# Shaping a nanobody against a cyanobacterial RNA methyltransferase

An arginine on a helix sits at the heart of this site, flanked by polar helix residues and a lysine-rich strand and loop. The target is the 16S rRNA (guanine(966)-N(2))-methyltransferase of Geminocystis sp. NIES-3709, and the binder is a nanobody. All structures and outcomes here are computed, and none has been checked by experiment.

Target sequence: MLVNLNAPNQLFIAIKIINFQLLISMRIYGNREIKTLSGKDTRPTTSKVREALFNIWRDEIESASWLDLCAGNGTMGAEALCRGVLEAVAIEKSSIACQIIRENWQKVATKDQKFKVLRGDILERLKSLKGEKFDLIYFDPPYHCDFYDRVLDIITDYQLLQGQIAVEYDPRKSKIKDQQKLQLIQTKFYGNIAINFYQN

Starting nanobody: QVQLQESGGGLVQPGGSLRLSCAASGSISSIFNMGWYRQAPGKQREQVATIFDSGRTNYADSVKGRFTISRDNAKNTVYLQMNSLKPEDTAVYYCNAVWQDPSGDDLNSWGQGTQVTVSS

This is the structural model for those sequences.
């Protein structure tokens, strides 16, 4: 929403528009439509990573349990739901993003699918999942993240993983230490972005 | 944990009416929305009607003007009044809720479904 800066109400609307993030539509598996903020999930690199990840996991996805760490707008979990996971769980700090995750996942979930959106700090909310196990975990934190190793430690210490975890990072900006409790299966590169796949 | 209990389905002639009810029970902090979806054999699930915590409603084009969704907030119950029923309305109708538990987490729940059959 745009405003003319010549009036008080129009100035307040201009301030809101400067802070305003646009909801845009994008298409995912099965030609399903979801919403995302600022269009980042439609960028060529982001779409390529999503397609490649789900191709790699195509034989694992049906009836799986999915955990989405730093879920953002919930695009990856929405794709997982469209492809047949039985449960999708998200951890996301932003309340606006959590609302978008909830709306996107409600739109695509069928009667046999459950979802849960946990708002909060990833290190705290991961610990609240003690006793749960996930077949597939996707972890895509901000690219200046310094908590890759702490998250992976919690996942292994709490035994949250029973299949594979994919960790997206920019190797120019972040380094993930060699894991002693997780086996690195492969690393895939998509432009400047890398994805490490681990299993127990 | 939330349970959704549906009632009110059945067999009805074309032009008839039915009223579906769905009561939510369990440890609920708030409900963001409740609604009805339906699925006929060989067809994809269709959103029928949704009512939000604001009181705002959404309807599928195929039912607009014939179906009315309403809510009793004191009972956490949603109703679907279905008038002028057509054979095309034959489906299993599922109650859906998106809600917040006492820990502040957002979850969805589905009912088991109730059959509506419209035939001569």
């Amino acid at each position: 929403m745009l405003v003319n800066l010549n009036a008080p109400n129009q100035l307040f609307i201009a301030i809101k528009i400067i802070n305003f993030q646009l909801l845009i539509s994008m298409r995912i598996y099965g030609n399903r439509e979801i919403k995302t903020l600022s269009g980042k999930d439609t960028r060529p690199t982001t779409s390529k990573v999503r397609e490649a990840l789900f191709n790699i996991w195509r034989d694992e996805i049906e009836s799986a349990s999915w955990l989405d760490l730093c879920a953002g707008n919930g695009t990856m979990g929405a794709e997982a739901l469209c492809r047949g996971v039985l449960e999708a769980v998200a951890i996301e700090k932003s309340s606006i993003a959590c609302q978008i995750i909830r709306e996107n996942w409600q739109k695509v979930a069928t009667k046999d699918q459950k979802f849960k959106v946990l708002r909060g700090d990833i290190l705290e909310r991961l610990k609240s999942l003690k006793g749960e196990k996930f077949d597939l975990i996707y972890f895509d934190p901000p690219y200046h993240c310094d908590f890759y190793d702490r998250v992976l430690d919690i996942i292994t210490d709490y035994q949250l993983l029973q299949g594979q975890i994919a960790v997206e990072y920019d190797p120019r900006k972040s380094k993930i230490k060699d894991q002693q409790k997780l086996q690195l299966i492969q690393t895939k590169f998509y432009g400047n972005i890398a994805i490490n796949f681990y299993q127990n | 944990q939330v349970q959704l209990q549906e009632s009110g389905g059945g067999l009805v002639q074309p032009g008839g009416s039915l009223r579906l009810s769905c009561a939510a029970s369990g440890s609920i902090s708030s409900i963001f929305n409740m609604g009805w979806y339906r699925q006929a054999p060989g067809k994809q699930r269709e959103q029928v009607a949704t009512i939000f915590d604001s009181g705002r409603t959404n309807y599928a084009d195929s039912v607009k003007g014939r179906f009315t969704i309403s809510r009793d907030n004191a009972k956490n119950t949603v109703y679907l009044q279905m008038n002028s029923l057509k054979p095309e309305d034959t489906a299993v109708y599922y109650c859906n809720a998106v809600w917040q538990d006492p820990s502040g987490d957002d979850l969805n729940s589905w009912g088991q479904g109730t059959q509506v059959t419209v035939s001569s």

Numbering runs sequentially along each chain, without an antibody numbering scheme. Every change is made in the binder and judged against the working design, the best so far, which begins as the starting nanobody.

## Design 1

Leu107 in CDR3 rests against the target's Lys116. Does valine in place of Leu107 improve predicted affinity?

No, it drops sharply, and the complex can no longer be modelled reliably. Valine is shorter and branches close to the backbone, so it may fail to reach the hydrocarbon stem of the lysine. Leucine stays.

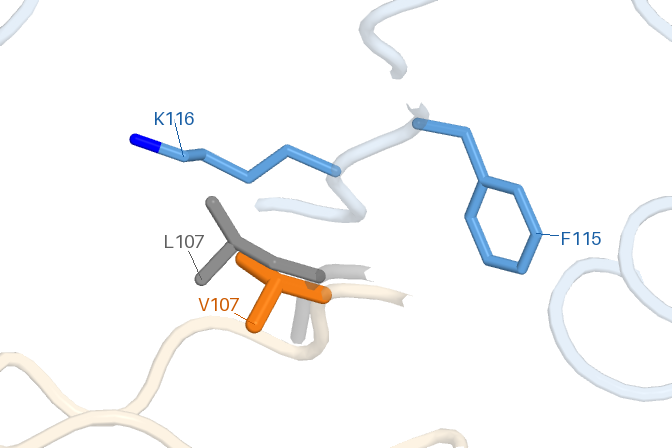
Valine in place of Leu107 near target Phe115 and Lys116, with the old side chain gray, the new one orange and target residues blue. These views use one predicted model apiece and draw its polar contacts as dashes; some don't hold up in repeat predictions, and the text doesn't count them.

## Design 2

Asn33 in CDR1 hydrogen-bonds to the target's Gln106. Does glycine in place of Asn33 tend to improve or spoil modelled binding?

It seems to do neither, and asparagine stays. Glycine only grazes Gln106. Elsewhere, binder Arg56 gains a salt bridge to target Glu103, while binder Asp105 slips off target Lys116. The hydrogen bond is apparently dispensable, or its loss is offset.

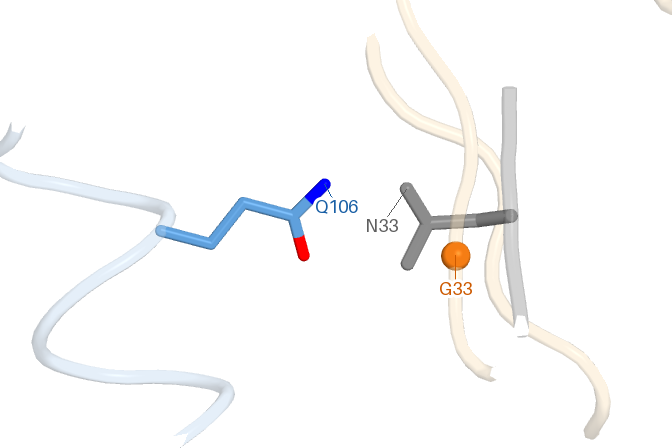
Glycine in place of Asn33, with target Gln106.

## Design 3

Binder Phe32 in CDR1 touches target Arg102. In CDR3, Asp105 lies against target Lys116 and Leu118 and pairs with Arg125, while Asp106 forms a salt bridge to target Arg102 and a backbone hydrogen bond to Val117. Are tryptophan in place of Phe32, serine in place of Asp105 and asparagine in place of Asp106 likely to strengthen binding?

No, they are predicted to weaken it greatly, leaving no dependable structure, and are discarded. Lost negative charge beside a basic surface could matter, as could the bulkier ring, but their effects cannot be separated.

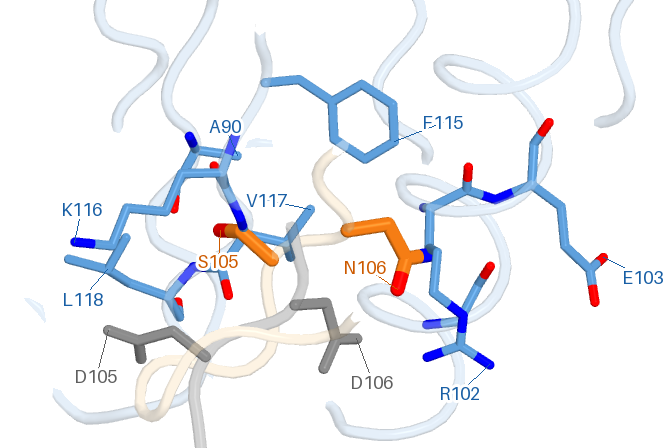
Serine in place of Asp105 and asparagine in place of Asp106, overlaid on the earlier pose near target Arg102, Lys116, Val117 and Leu118.

## Design 4

Val98 in CDR3 nestles among the target's Arg102, Gln106 and Phe115. Is predicted binding worse or better with aspartate in place of Val98?

Far worse, with no credible placement of the binder. The nearby arginine might seem to invite an acid, but burying a charge beside a phenyl ring probably costs too much in lost hydration. Valine stays.

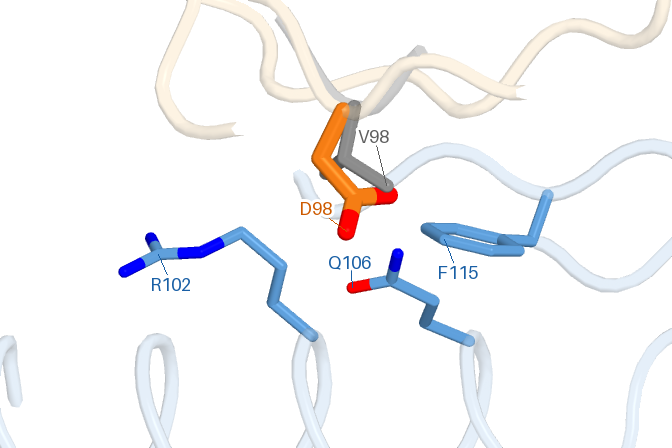
Aspartate in place of Val98, overlaid on the earlier pose with target Arg102, Gln106 and Phe115.

## Design 5

Binder Asp105 contacts target Lys116 and Leu118 and forms a salt bridge with Arg125. Judge tyrosine in place of Asp105: does computed binding drop?

No, it holds steady, so aspartate remains. Tyrosine keeps the Lys116 and Leu118 contacts and trades the salt bridge for hydrogen bonding to target Ser128, including its backbone. Binder Arg56 also pairs with target Glu103. One polar anchor can apparently substitute for another here.

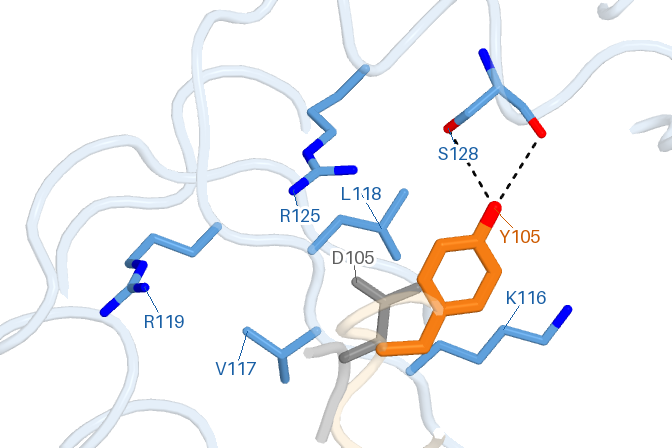
Tyrosine in place of Asp105, with target Lys116, Leu118, Arg125 and Ser128.

## Design 6

Binder Val98 fills the space between target Arg102, Gln106 and Phe115. Does asparagine in place of Val98 improve predicted affinity?

No, it falls steeply, and the binder's position becomes uncertain. Since a neutral amide fares as poorly as aspartate, the trouble probably extends beyond charge: this spot seems to need a nonpolar side chain. Valine stays.

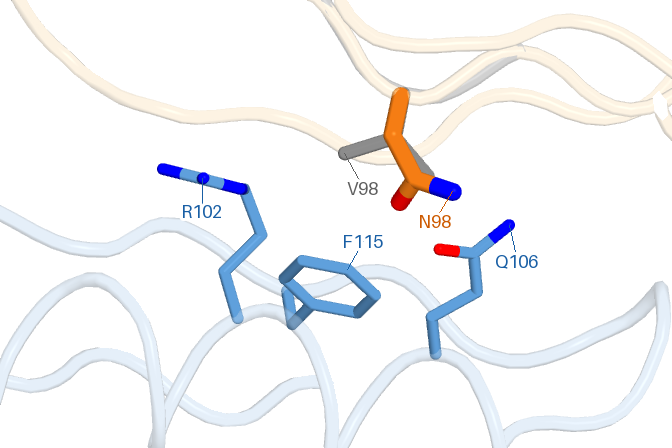
Asparagine in place of Val98, overlaid on the earlier pose with target Arg102, Gln106 and Phe115.

## Design 7

Binder Phe32 touches target Arg102, and binder Leu107 touches target Lys116. Asn108 in CDR3 lies against target Lys114 and Phe115 and hydrogen-bonds to the backbone of Gln113 and Phe115. Do leucine in place of Phe32, tyrosine in place of Leu107 and aspartate in place of Asn108 tend to improve or spoil modelled binding?

They spoil it badly, yielding no trustworthy complex, and are dropped. Aspartate cannot donate hydrogen bonds as asparagine does, which is a possible cause, though this design isolates none of the changes.

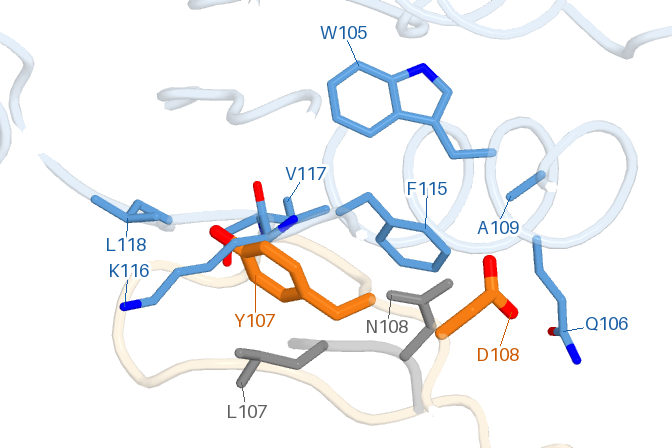
Tyrosine in place of Leu107 and aspartate in place of Asn108, overlaid on the earlier pose near target Phe115 and Lys116.

## Design 8

Binder Phe32 and Asn33 meet the target helix at Arg102 and Gln106, while binder Asn108 grips the backbone of target Gln113 and Phe115. Are tyrosine in place of Phe32, glutamine in place of Asn33 and histidine in place of Asn108 likely to strengthen binding?

No, the prediction is much weaker, with no settled binding mode, and the set is dropped. A rigid histidine ring may fit poorly against that backbone, but either CDR1 change could also contribute.

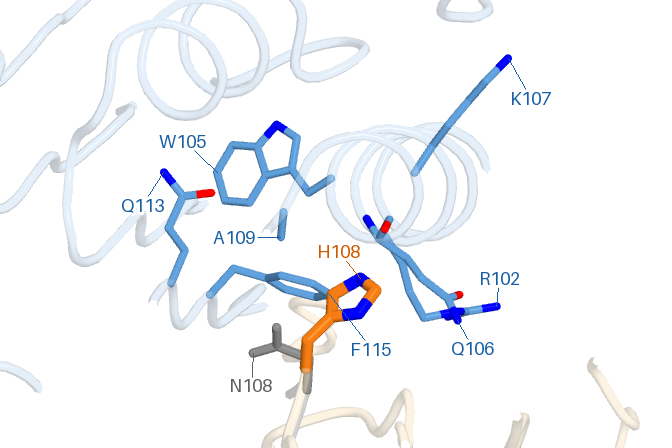
Histidine in place of Asn108, overlaid on the earlier pose near target Gln106, Gln113 and Phe115.

## Design 9

Binder Leu107 leans on target Lys116. Is predicted binding worse or better with tyrosine in place of Leu107 alone?

Neither, so leucine stays. Tyrosine still covers Lys116, although binder Asp105 loses touch with it. Set beside valine, this suggests that the position needs reach and tolerates bulk. Tyrosine alone does not explain design 7.

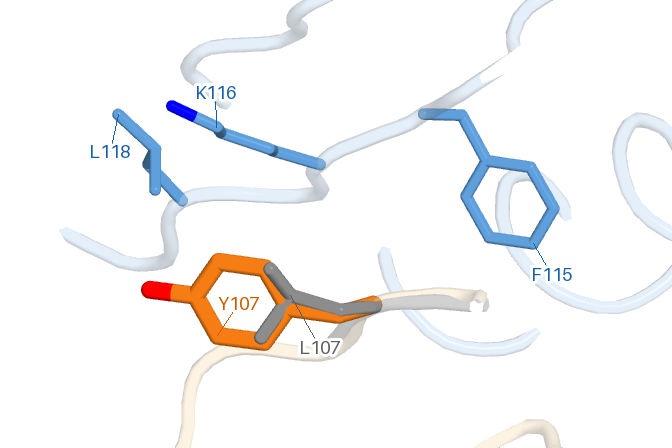
Tyrosine in place of Leu107, with target Phe115, Lys116 and Leu118.

## Design 10

Thr57 in CDR2 has no lasting target contact, and Asn96 in CDR3 hydrogen-bonds to target Gln106. Binder Asp106 pairs with target Arg102 and bonds to the Val117 backbone. Judge isoleucine in place of Thr57, leucine in place of Asn96 and phenylalanine in place of Asp106: does computed binding drop?

No, it climbs, and this becomes the working design. Ile57 stays clear of the target, Leu96 rests on Gln106, and Phe106 lies against Arg102 while keeping the backbone bond. Binder Phe32 now also reaches target Gln99 and Glu103, and binder Phe52 meets Glu103. Nonpolar cover of these long polar side chains may outweigh the lost hydrogen bond and salt bridge, though no single change can take the credit.

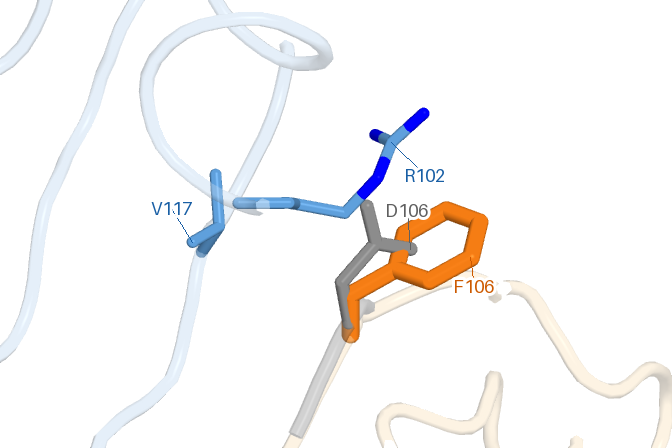
Phenylalanine in place of Asp106, with target Arg102 and Val117.

## Design 11

In the working design, binder Asn33 now only brushes target Gln106. Does glutamine in place of Asn33 improve predicted affinity?

Yes, it improves, and the change is carried forward. Glutamine settles against Gln106, probably because its extra methylene spans the gap. That fits the glycine result, where asparagine appeared to add little.

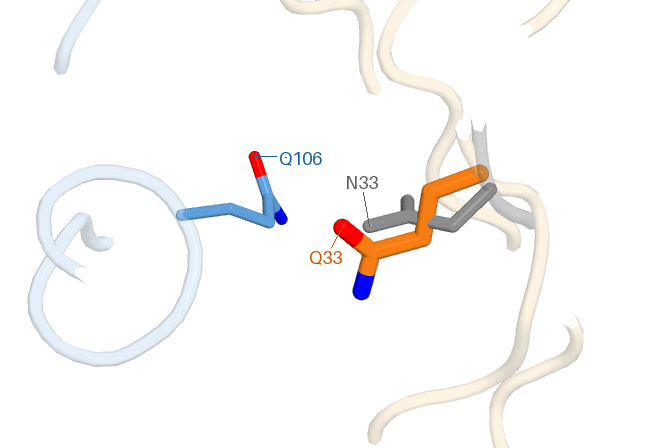
Glutamine in place of Asn33, with target Gln106.

## Design 12

Binder Asn108 still contacts target Lys114 and Phe115 and bonds to the backbone of Gln113 and Phe115, now also through its own main chain to Phe115. Does arginine in place of Asn108 tend to improve or spoil modelled binding?

It spoils it severely, and no reliable complex emerges. A long, positive side chain probably cannot reproduce the amide's close-range bonds, especially among the target's lysines. Asparagine stays.

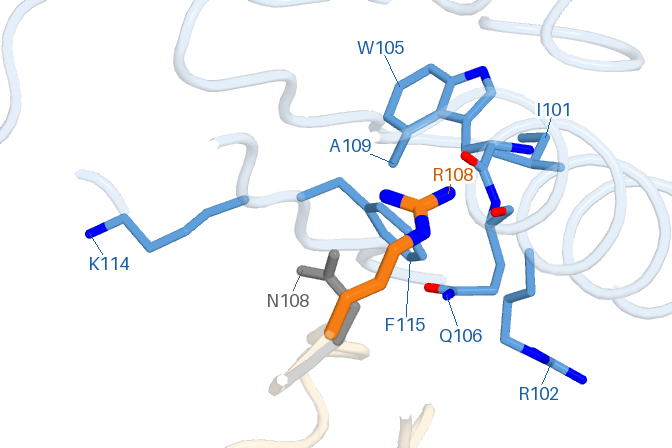
Arginine in place of Asn108, overlaid on the earlier pose near target Gln106, Lys114 and Phe115.

## Design 13

Arg56 in CDR2 forms a salt bridge with target Glu103 in the working design. Is isoleucine in place of Arg56 likely to strengthen binding?

No, it is predicted to weaken it greatly, leaving the docking uncertain. Isoleucine has neither the charge nor the length to engage the glutamate, so this bridge seems to have become an important support. Arginine stays.

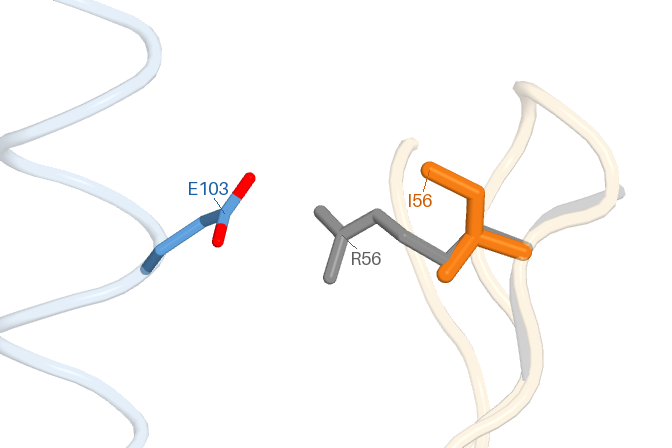
Isoleucine in place of Arg56, overlaid on the earlier pose with target Glu103.

## Design 14

Binder Gln33 touches target Gln106, binder Phe106 meets target Arg102 and Val117, and binder Asn108 holds the backbone of target Gln113 and Phe115. Is predicted binding worse or better with asparagine in place of Gln33, aspartate in place of Phe106 and serine in place of Asn108?

Much worse, without a convincing structure, so none is kept. Two changes restore starting residues that were compatible with a modelled complex. Suspicion therefore falls on serine, which may be too short, but the reversions could share the blame.

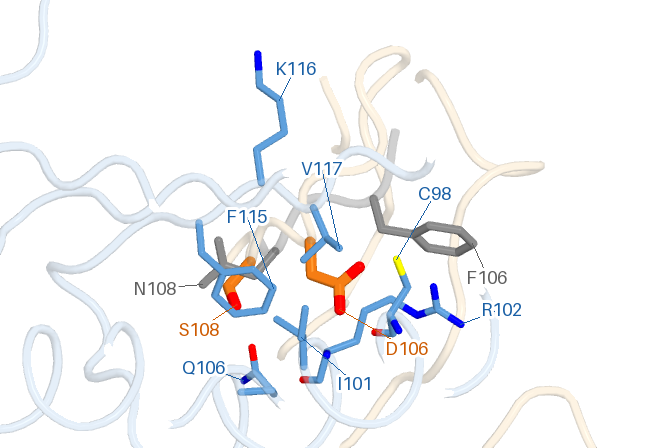
Aspartate in place of Phe106 and serine in place of Asn108, overlaid on the earlier pose near target Arg102, Phe115 and Val117.

## Design 15

Ser29 in CDR1 makes no persistent contact with the target. Judge leucine in place of Ser29: does computed binding drop?

No, it rises, and leucine joins the working design. It makes no persistent contact either, so the contacts do not explain the gain. An effect on the shape of CDR1 is only a guess.

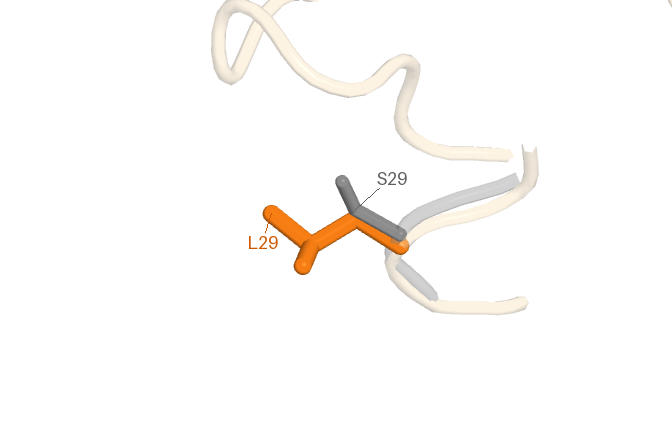
Leucine in place of Ser29, with no target residue near enough to draw.

## Design 16

Binder Asn108 fits against target Lys114 and Phe115, bonding to the backbone of Gln113 and Phe115. Does glutamine in place of Asn108 improve predicted affinity?

No, it plunges, and the binder cannot be placed with confidence. The amide is the same but sits one carbon farther out, which suggests that exact geometry matters. Asparagine stays.

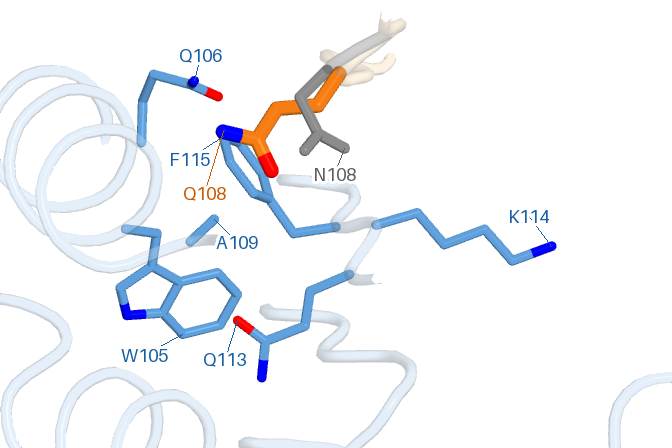
Glutamine in place of Asn108, overlaid on the earlier pose near target Gln113, Lys114 and Phe115.

## Design 17

Binder Phe32 spans the target's Gln99, Arg102 and Glu103. Does leucine in place of Phe32 tend to improve or spoil modelled binding?

It spoils it markedly. Leucine retains only Arg102, and a new contact between binder Phe106 and target Val117 does not compensate. The broad, flat ring probably covers the helix in a way leucine cannot. Phenylalanine stays.

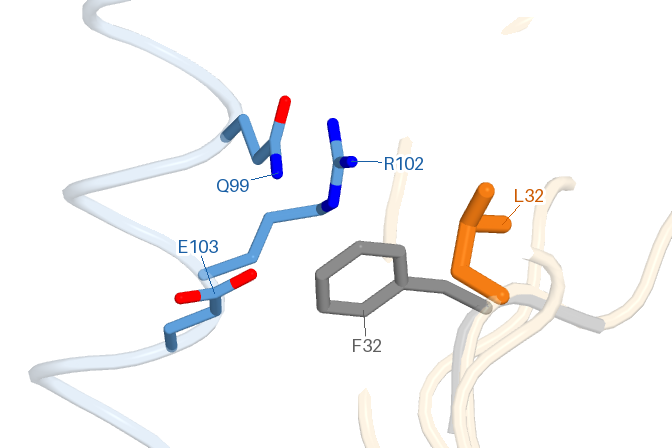
Leucine in place of Phe32, with target Gln99, Arg102 and Glu103.

## Design 18

Binder Asp105 still touches target Lys116 and Leu118 and pairs with Arg125. Is valine in place of Asp105 likely to strengthen binding?

No, predicted binding is far weaker, and aspartate stays. The binder shifts, and valine has no stable target contact. Framework Trp110 loses its hydrogen bond to the target's Gln113 backbone, and framework Arg45 moves away from the like-charged target Arg32. Unlike aspartate or tyrosine, valine offers no polar anchor, which may explain the shift.

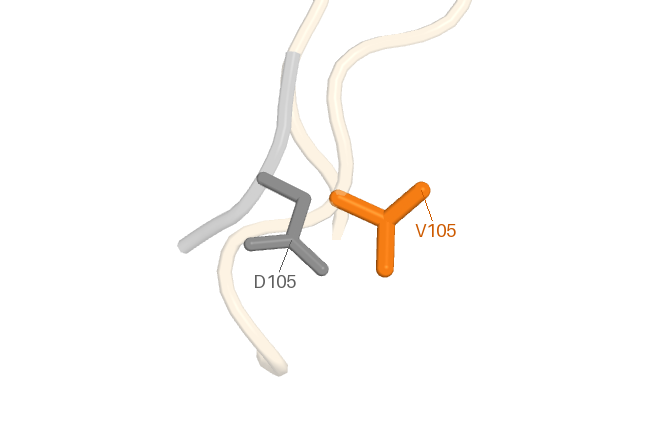
Valine in place of Asp105, with the old binder overlaid on the new pose and no target residue near enough to draw.

## The resulting nanobody

The best overall is design 15, which carries Leu29, Gln33, Ile57, Leu96 and Phe106. Its interface is modelled with confidence, and it is predicted to bind far better than the start.

Final sequence: QVQLQESGGGLVQPGGSLRLSCAASGSILSIFQMGWYRQAPGKQREQVATIFDSGRINYADSVKGRFTISRDNAKNTVYLQMNSLKPEDTAVYYCLAVWQDPSGDFLNSWGQGTQVTVSS

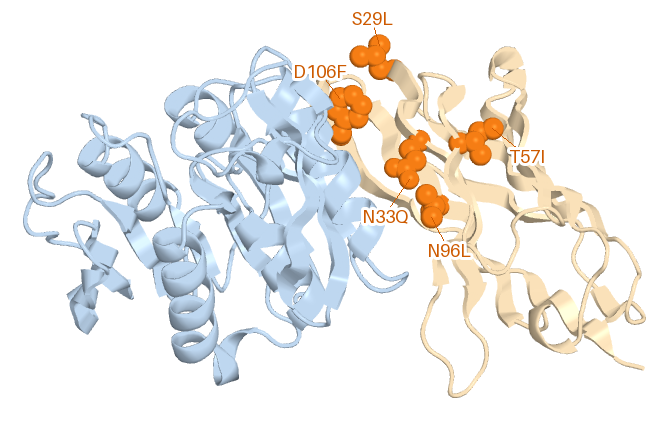
The final complex, with the target pale blue, the binder pale orange and side chains that differ from the start as orange spheres.

## What this target wants

Along the target helix, the predictions favor a phenyl ring at binder position 32, a compact nonpolar residue at 98 and arginine at 56 opposite target Glu103. Binder Leu96 and Phe106 add nonpolar cover, though they are supported only jointly with Ile57. Gln33 and Leu29 each help, yet neither makes a firm contact in the final model.

Along the target strand, they favor asparagine at binder position 108, leucine or tyrosine at 107, and a polar anchor such as aspartate or tyrosine at 105. Binder position 106 bonds to this strand through its backbone. Framework Arg45, Tyr94 and Trp110, all untested, meet the target loop around Thr110 and Lys111.

In the binder, the predictions argue against polar residues at 98, valine at 105 or 107, leucine at 32 and isoleucine at 56. They argue most consistently against replacing Asn108, even with glutamine.